# Fitting a Minibinder to the Surface of ModA

The surface this binder covers on ModA, a molybdate-binding protein from Mycobacteriales, is mostly loop, bordered by a little helix and strand. It combines a small hydrophobic patch with exposed backbone and several polar or charged side chains. The binder is a helical miniprotein of 65 residues.

Target sequence: MWRTRVVSGAVAIMLAAGSTGLTGCSSGPAMPSITVFAAASLKAAFTEIAEQFKTDHPGVAVEFNFAGSSDLATQLTEGARADVFASANTAQMDKVARAGLLDGEPVPFASNTLVIVTAPGNPHAVRSFADLAGPDLAVVVCQPPVPCGAATGKVEDLTGVRLNPVSEEPDVTDVLNKVTTGQADAGVVYRTDAIHAGDKVATVEFPEAAGAINTYPVALLKDVAQAAPARAFVELVTGAAGQKILHAAGFGEP

Starting binder sequence: SEEEFERLYQALHDAAVELGYDVSEKVKQEDIEIMVKMILRGGMTLEQAKARQERQYKNYVAQNQ

Backbone model:
């Protein structure tokens, strides 16, 4: 009742003590931060790009939300706030654009291709995309709306091969993890994921992947408090320094 | 069927407990579900699934030492 709010008032006293320490600075543009929603496959490269950004803009923090691009697009359309969105395909960026959420046009900045990953040494002798359809393999893929799942579906359509995965994951990192932990025999991920995993996986390339190359766009979002730093981050991603980092991680040209 | 799924799940659950797995872990529960799906679609037998658990347990113990 009212008297139990006196304990909550003690918390308010702690907030008031904070106000006492803040002589007219609560509304100021103190240490700004930008929030970047980025595809899970960008985690290593964007973490490195953020280190370069911090060097170039030492007063600005970068906060990431890494997830499958379909989950990120859904969060944005449901009212989540971010300054920058980087998608692993154009379809999920188009979803955010159709919701009226972009400031300006998306910029393609990288590409990626599907590969198969297995346990080290490829113990099941996987040689092709078609081998993944065999009943003896526990195969994991991304969920269909996730960009890696959409790309997998394109390969299925191009080849007429229909996979029967034992699990569909909400992002490509979860696919990779099920393979590296031994829960699955094979997974369909990006080349960059396989490079990052190193000796934890064996990688099987397949020619049909060329028909399902993913283009990665990046865009600013509307009505952001930190528009200038957000624009600077996008310029770094699309500029020479960011492109060098992306190339070193195994991404292709846009 | 759901009945056959539960029966196979319970059999693999019990086998995992005998090996020494903590079957309350979400990762292990997911692993059992995957093996049940493989059995139900004819991709492995229950005995092959138990053998797979045993091989995975050896790797699990080695990684946690």
């Amino acid at each position: 009742m009212w008297r139990t709010r006196v304990v909550s008032g003690a918390v308010a006293i702690m907030l008031a003590a904070g106000s006492t320490g803040l002589t007219g600075c609560s509304s100021g543009p103190a240490m700004p931060s930008i929030t970047v929603f980025a595809a899970a496959s960008l985690k290593a490269a964007f973490t490195e790009i953020a280190e370069q950004f911090k060097t170039d803009h030492p007063g600005v923090a970068v906060e990431f939300n890494f997830a499958g691009s379909s989950d990120l697009a859904t969060q944005l359309t449901e009212g989540a706030r971010a300054d920058v969105f980087a998608s692993a395909n154009t379809a999920q960026m188009d979803k955010v654009a159709r919701a009226g959420l972009l400031d300006g046009e998306p910029v393609p900045f990288a590409s990626n291709t599907l590969v198969i990953v297995t346990a080290p040494g490829n113990p099941h002798a996987v040689r092709s995309f078609a081998d993944l359809a065999g009943p003896d393999l526990a195969v994991v893929v991304c969920q269909p709306p996730v960009p890696c799942g959409a790309a997998t579906g394109k390969v299925e359509d191009l080849t007429g091969v229909r996979l029967n995965p034992v699990s569909e994951e909400p992002d490509v990192t979860d696919v990779l993890n099920k393979v590296t932990t031994g829960q699955a025999d094979a997974g369909v991920v990006y080349r960059t994921d396989a490079i990052h995993a190193g000796d934890k996986v064996a990688t099987v390339e397949f020619p049909e992947a060329a028909g399902a190359i993913n283009t990665y766009p990046v865009a600013l979002l509307k009505d952001v408090a930190q528009a200038a730093p957000a624009r600077a981050f996008v310029e770094l991603v699309t500029g020479a320094a960011g492109q060098k980092i992306l190339h070193a991680a195994g991404f292709g040209e846009p | 069927s759901e009945e056959e799924f539960e029966r196979l799940y319970q059999a693999l659950h019990d086998a995992a407990v005998e090996l020494g797995y903590d079957v309350s872990e979400k990762v292990k529960q997911e692993d059992i579900e995957i093996m049940v799906k493989m059995i139900l679609r004819g991709g492995m037998t229950l005995e092959q699934a138990k053998a797979r658990q045993e091989r995975q347990y050896k790797n699990y113990v080695a990684q946690n030492q």

The binder's second helix supplies most of the initial contacts. Its Ile34 rests on the target's Val166 and Gln183, while Met38 covers Asp136, Leu137, Ala138 and Val166. Binder residues Lys37 and Arg41 hydrogen-bond to the target's backbone, Glu30 forms a salt bridge with target Lys178, and the backbone of Val27 bonds to target Gln183. From the third helix, Arg52 pairs with target Asp185, and Gln56 bonds to the backbone of target Gly182.

All structures and binding outcomes described here come from computational prediction, with nothing measured in the lab. Each step mutates the working design, meaning the best binder so far, and is judged against it.

## Step 1: I34F

The mutation I34F, in the second helix, is predicted to be damaging. Isoleucine lies against the target's Val166 and Gln183, but with phenylalanine the binder cannot be placed reliably. The rigid ring may fit poorly in this version of the binder, although there are no trustworthy new contacts to confirm that. Ile34 stays.

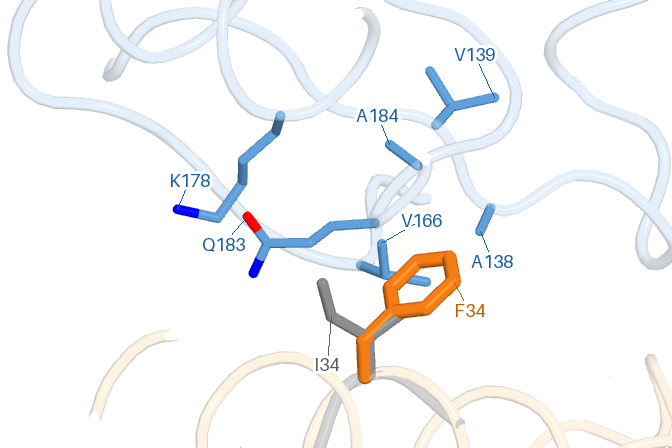
I34F laid onto the earlier design's pose, with the old side chain in gray, the new one in orange and target residues, including Val166, Lys178 and Gln183, in blue. These views use one predicted model apiece and draw its polar contacts as dashes; the text counts only contacts that most of the models share.

## Step 2: V27L

Earlier in the same helix, V27L is predicted to be tolerated, with no real gain or loss. Valine and leucine both hydrogen-bond to the target's Gln183 through their backbone, which may be why exchanging these hydrophobic side chains matters so little. The working design keeps valine.

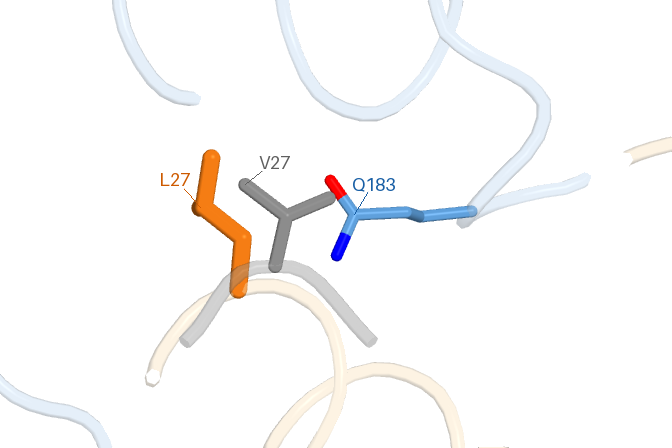
V27L beside the target's Gln183.

## Step 3: D31F

With D31F, also in the second helix, the modelled interface improves. Aspartate only grazes the target's Gln183, whereas phenylalanine settles against it. A broad, uncharged ring probably covers the glutamine better than a short carboxylate can. Elsewhere, binder Gln56 gains packing against target Gly182, and binder Val27 loses its backbone bond to Gln183. Phe31 is carried forward.

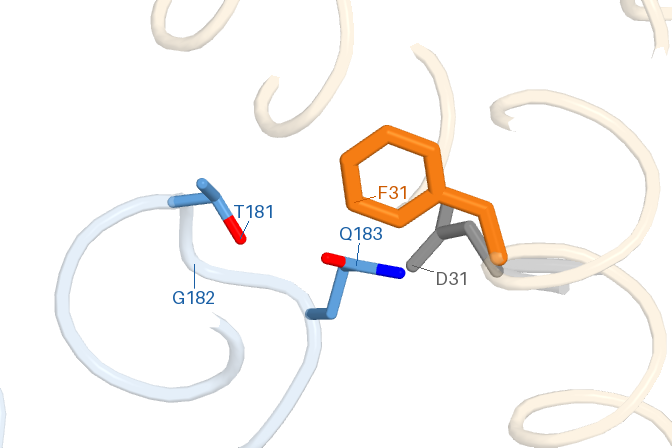
D31F with target residues Thr181, Gly182 and Gln183.

## Step 4: E30H

Next door, E30H brings a predicted loss. In the working design, Glu30 hydrogen-bonds to the target's Gln183, while the histidine variant has no dependable binding arrangement. Histidine lacks glutamate's negative charge and has a different bonding geometry, so it may be a poor match near target Gln183 and Lys178. Glu30 remains.

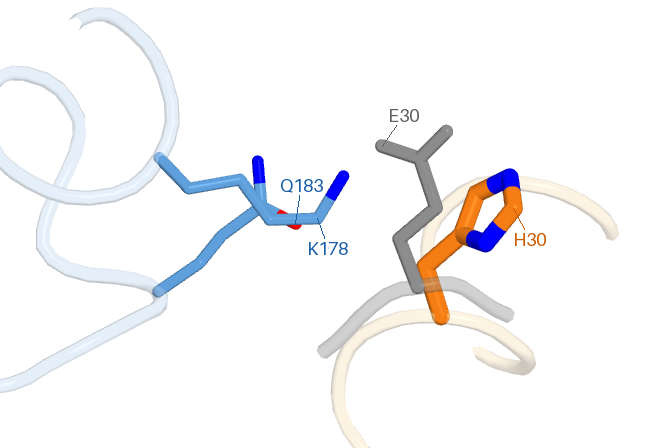
E30H near the target's Lys178 and Gln183.

## Step 5: K28L and I34Y

Two second-helix mutations, K28L and I34Y, are together predicted to be advantageous. Position 28 makes no lasting target contact with either side chain. Tyr34 retains isoleucine's contacts with target Val166, Lys178 and Gln183 and also reaches Ser167. Binder Arg41 now rests on target Pro135 and bonds to its backbone, while binder Gln56 moves its hydrogen bond from the backbone of Gly182 to that of Thr181.

Tyrosine's hydroxyl may suit this partly polar site better than the bare ring of step 1. However, positions 28 and 31 also differ from that variant, so the comparison is not clean. Both mutations join the working design.

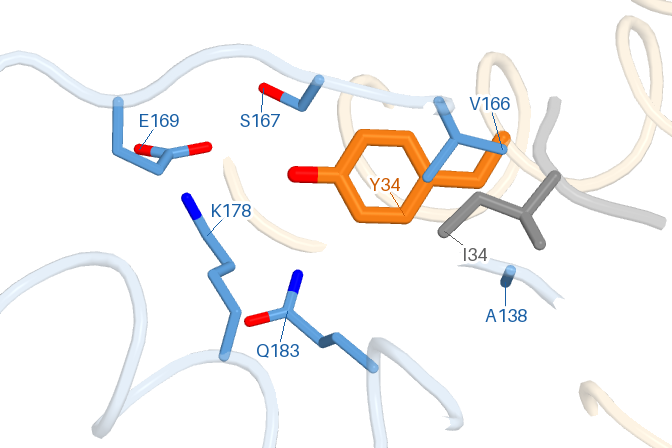
I34Y among target residues including Val166, Ser167, Lys178 and Gln183.

## Step 6: F5M and R52K

When F5M in the first helix is paired with R52K in the third, the modelled interface deteriorates. Position 5 has no consistent target contact, and Lys52 preserves the salt bridge to target Asp185. Binder Gln56 switches its bond from target Thr181 back to Gly182, and binder Tyr60 gains contact with Thr181.

Lysine may pair with aspartate less well than arginine's forked tip does, or losing Phe5 may disturb the binder's fold. The two effects cannot be separated, and neither mutation is kept.

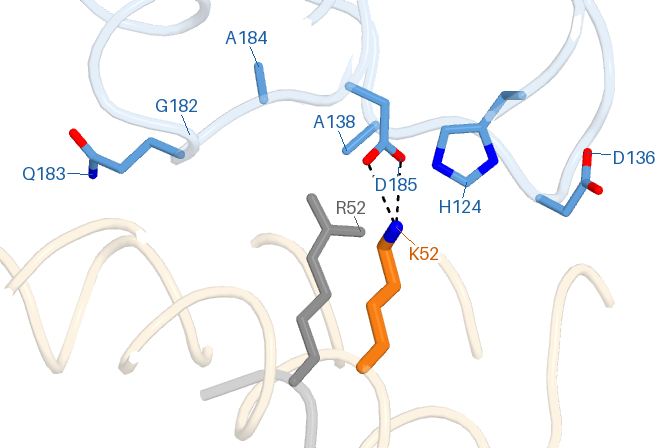
R52K with nearby target residues including Asp136, Gln183 and Asp185.

## Step 7: V27A

Trimming a second-helix side chain with V27A produces a large predicted loss. Val27 only brushes the target's Gln183 at this point, yet the alanine variant finds no convincing position on ModA. So slight a contact does not explain the size of the loss. The working design is unchanged.

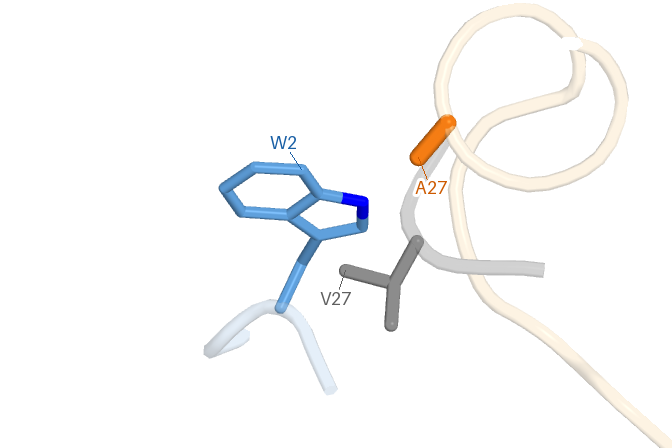
V27A shown with the target's Trp2.

## Step 8: Q56F

In the third helix, Q56F yields a predicted gain. Phenylalanine gives up glutamine's hydrogen bond to the backbone of target Thr181 but still lies against Gly182 and Gln183. Farther along the binder, Tyr60 now packs against target Thr181, and Gln63 bonds to the backbone of target Thr180.

Glycine leaves its backbone exposed, which plausibly makes a good seat for a flat ring. That fit and the added contacts seem to outweigh the lost bond. Phe56 is adopted.

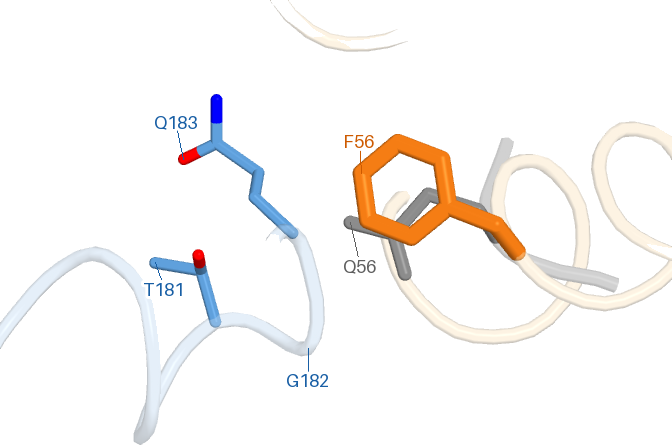
Q56F alongside target residues Thr181, Gly182 and Gln183.

## Step 9: H13Y

The first-helix mutation H13Y leaves the modelled interface about as good as before. Neither histidine nor tyrosine engages the target steadily, which fits a neutral result. Binder Val27 gains packing against target Gln183 without evident benefit, and His13 stays.

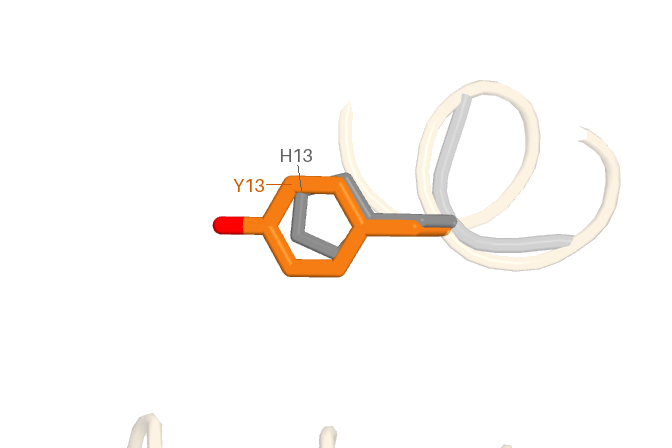
H13Y, with no target residue close enough to be drawn.

## Step 10: Y34R

Back in the second helix, Y34R is predicted to be severely damaging. Tyr34 contacts target Val166, Ser167, Lys178 and Gln183, and by now also hydrogen-bonds to Lys178. Arginine still touches Val166 and Lys178, bonds to Ser167 and Gln183, and forms a salt bridge with target Glu169.

It also puts a positive charge close to Lys178. The binder shifts, and its Glu30 loses both the salt bridge to Lys178 and the bond to Gln183. Repulsion and displacement probably cost more than the new polar contacts return, and Tyr34 is retained.

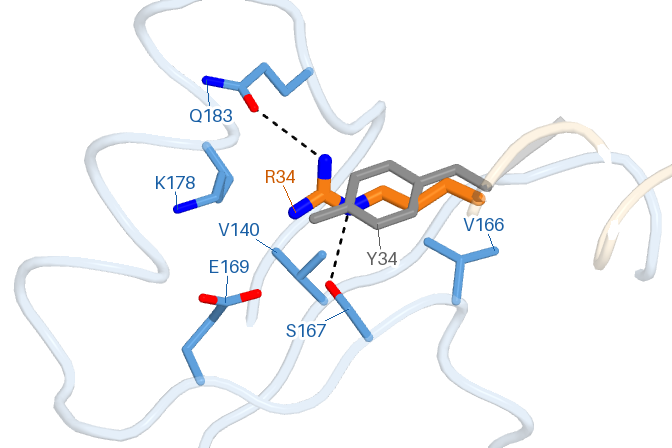
Y34R among target residues including Val166, Ser167, Glu169, Lys178 and Gln183.

## Step 11: F31D

Restoring the original aspartate with F31D makes the modelled interface deteriorate sharply. The ring that covers target Gln183 is gone, and the binder's placement becomes uncertain. This agrees with step 3 and suggests that the second helix relies on that packing. Phe31 stays.

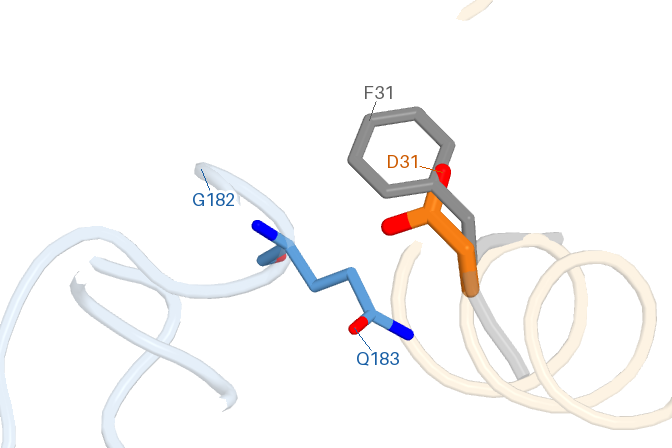
F31D laid onto the earlier design's pose, beside target Gly182 and Gln183.

## Step 12: Y34I

Another reversion, Y34I, results in a predicted loss. Isoleucine still meets target Val166, Lys178 and Gln183, but it misses Ser167 and cannot supply tyrosine's hydrogen bond to Lys178. Binder Glu30 and Gln63 lose their bonds to target Gln183 and Thr180, respectively, although binder Phe56 gains contact with Thr181.

This step isolates position 34 as step 5 could not, supporting a benefit from tyrosine itself, probably through its reach and polar tip. The working design keeps it.

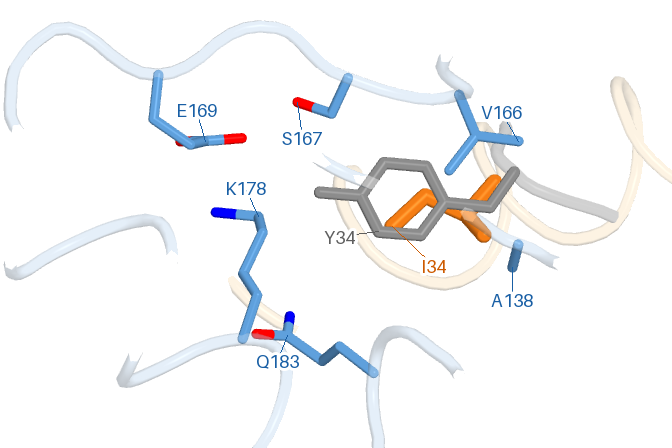
Y34I with target residues including Val166, Ser167, Lys178 and Gln183.

## Step 13: S1F

At the binder's N-terminal tip, S1F is predicted to be damaging. Neither serine nor phenylalanine holds a stable contact with ModA, so the interface offers no explanation. The mutation is dropped.

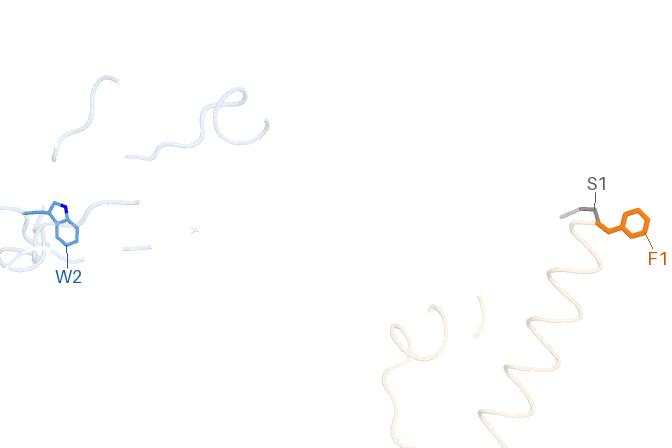
S1F shown with the target's Trp2.

## Step 14: K26P and K37R

Combining K26P and K37R in the second helix leads to a large predicted loss. Lys26 has no regular partner on the target, while Lys37 lies against target Val166 and bonds to its backbone. The double mutant cannot be positioned with confidence.

Proline can distort a helix, and arginine's bulkier end may not reproduce lysine's fit. Either or both could be responsible, and both lysines remain.

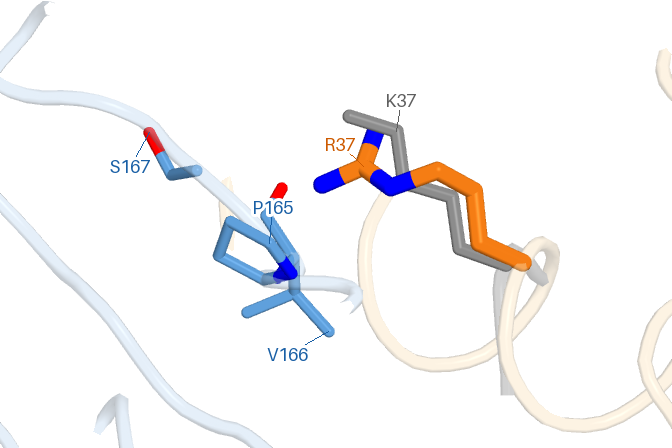
K37R laid onto the earlier design's pose, near target Pro165, Val166 and Ser167.

## Step 15: V27A

The mutation V27A is tried on the current working design, and the modelled interface improves. Where valine only skims target Gln183, alanine packs against it and hydrogen-bonds to it through the binder's backbone. Binder Arg41 loses its packing against target Pro135.

The same mutation is strongly unfavorable in step 7, and the only sequence difference between the two backgrounds is Q56F. Perhaps Phe56, which also touches Gln183, seats the binder so that a smaller side chain lets the second helix approach more closely. Ala27 is carried forward.

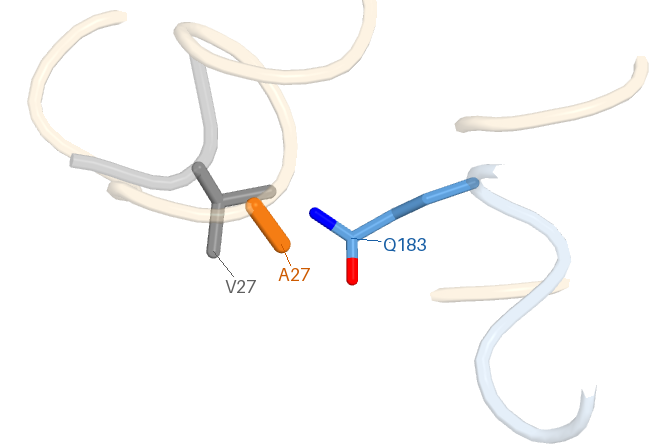
V27A next to the target's Gln183.

## Step 16: E33R and M38Q

The second-helix pair E33R and M38Q is predicted to be highly damaging. Glu33 makes no persistent target contact, but Met38 spans target Asp136, Leu137, Ala138 and Val166. With both changed, no reliable complex emerges.

A polar amide on this largely hydrophobic patch is a likely cause, though the charge reversal at position 33 may also contribute. Neither mutation is adopted.

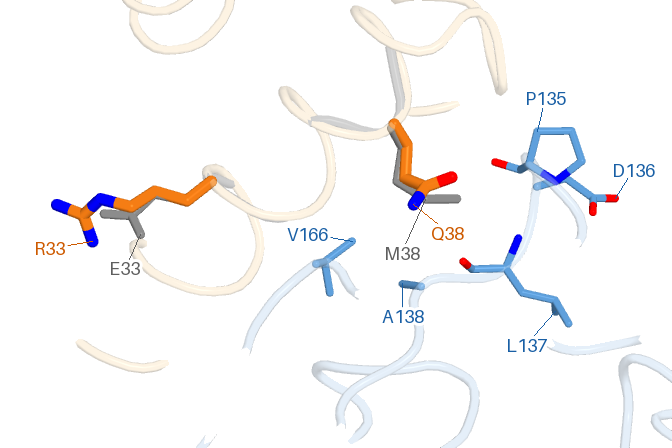
M38Q and E33R laid onto the earlier design's pose, with target Pro135, Asp136, Leu137, Ala138 and Val166.

## Step 17: G43A

With G43A, in the loop between the second and third helices, the modelled interface deteriorates greatly. Gly43 makes only glancing contact with target Pro135 and Asp136, and the alanine variant has no well-defined placement. The turn may need backbone angles that favor glycine, or the added methyl group may crowd the target's loop. Gly43 is retained.

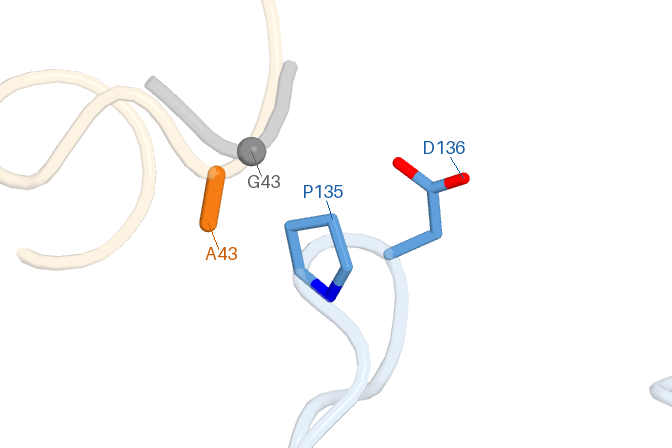
G43A beside target residues Pro135 and Asp136.

## Step 18: M35Q

The second-helix mutation M35Q gives a predicted loss. Methionine lightly touches target Ala138, whereas glutamine has no steady contact. Binder Arg41 and Gln63 gain packing against target Pro135 and Thr180, respectively, so the contacts explain the result poorly. Methionine may help support the binder's own helices, and it stays.

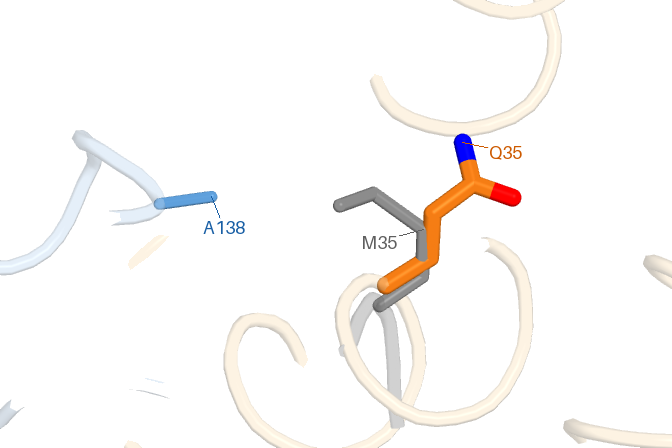
M35Q near the target's Ala138.

## The resulting design

The best design is the one from step 15, carrying V27A, K28L, D31F, I34Y and Q56F. Its modelled interface is far better than that of the starting binder and is predicted with confidence.

Final binder sequence: SEEEFERLYQALHDAAVELGYDVSEKALQEFIEYMVKMILRGGMTLEQAKARQERFYKNYVAQNQ

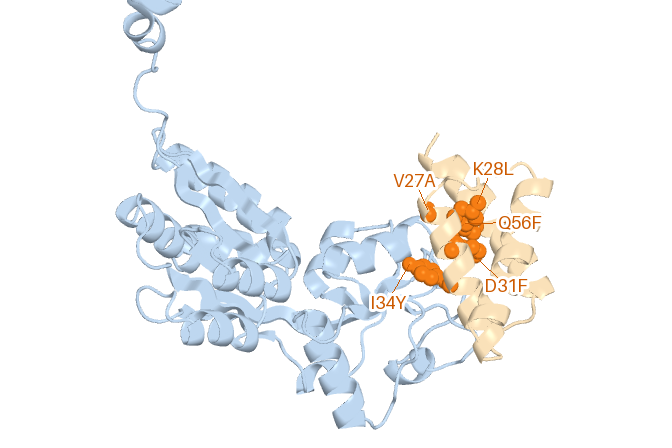
The whole final complex, with the target in pale blue, the binder in pale orange and the side chains that differ from the start as orange spheres.

## What ModA wants from a binder

The predictions favor aromatic packing around the target's Gln183. Binder Phe31, Tyr34 and Phe56 all touch it, with Tyr34 also reaching Val166, Ser167 and Lys178, and Phe56 covering Gly182. Binder Tyr60 extends this surface to target Thr181. A small alanine at binder position 27 is favored too, but only in the background containing Phe56.

Around these rings, the favored design keeps an acidic Glu30 facing target Lys178 and a basic Arg52 facing target Asp185. Its hydrophobic Met38 covers the patch around target Leu137, Ala138 and Val166, while the long hydrogen-bond donors Lys37 and Arg41 reach exposed loop backbone. The case for these last four binder residues rests on modelled contacts and, except for Arg41, paired mutations, so it is less direct.

The predictions argue against aspartate at binder position 31, histidine at 30, and arginine at 34, where it sits close to the target's Lys178. Phenylalanine at 34 is also disfavored in the starting background. Finally, they favor preserving Ser1, Met35 and the loop residue Gly43, even though these have little or no contact with ModA.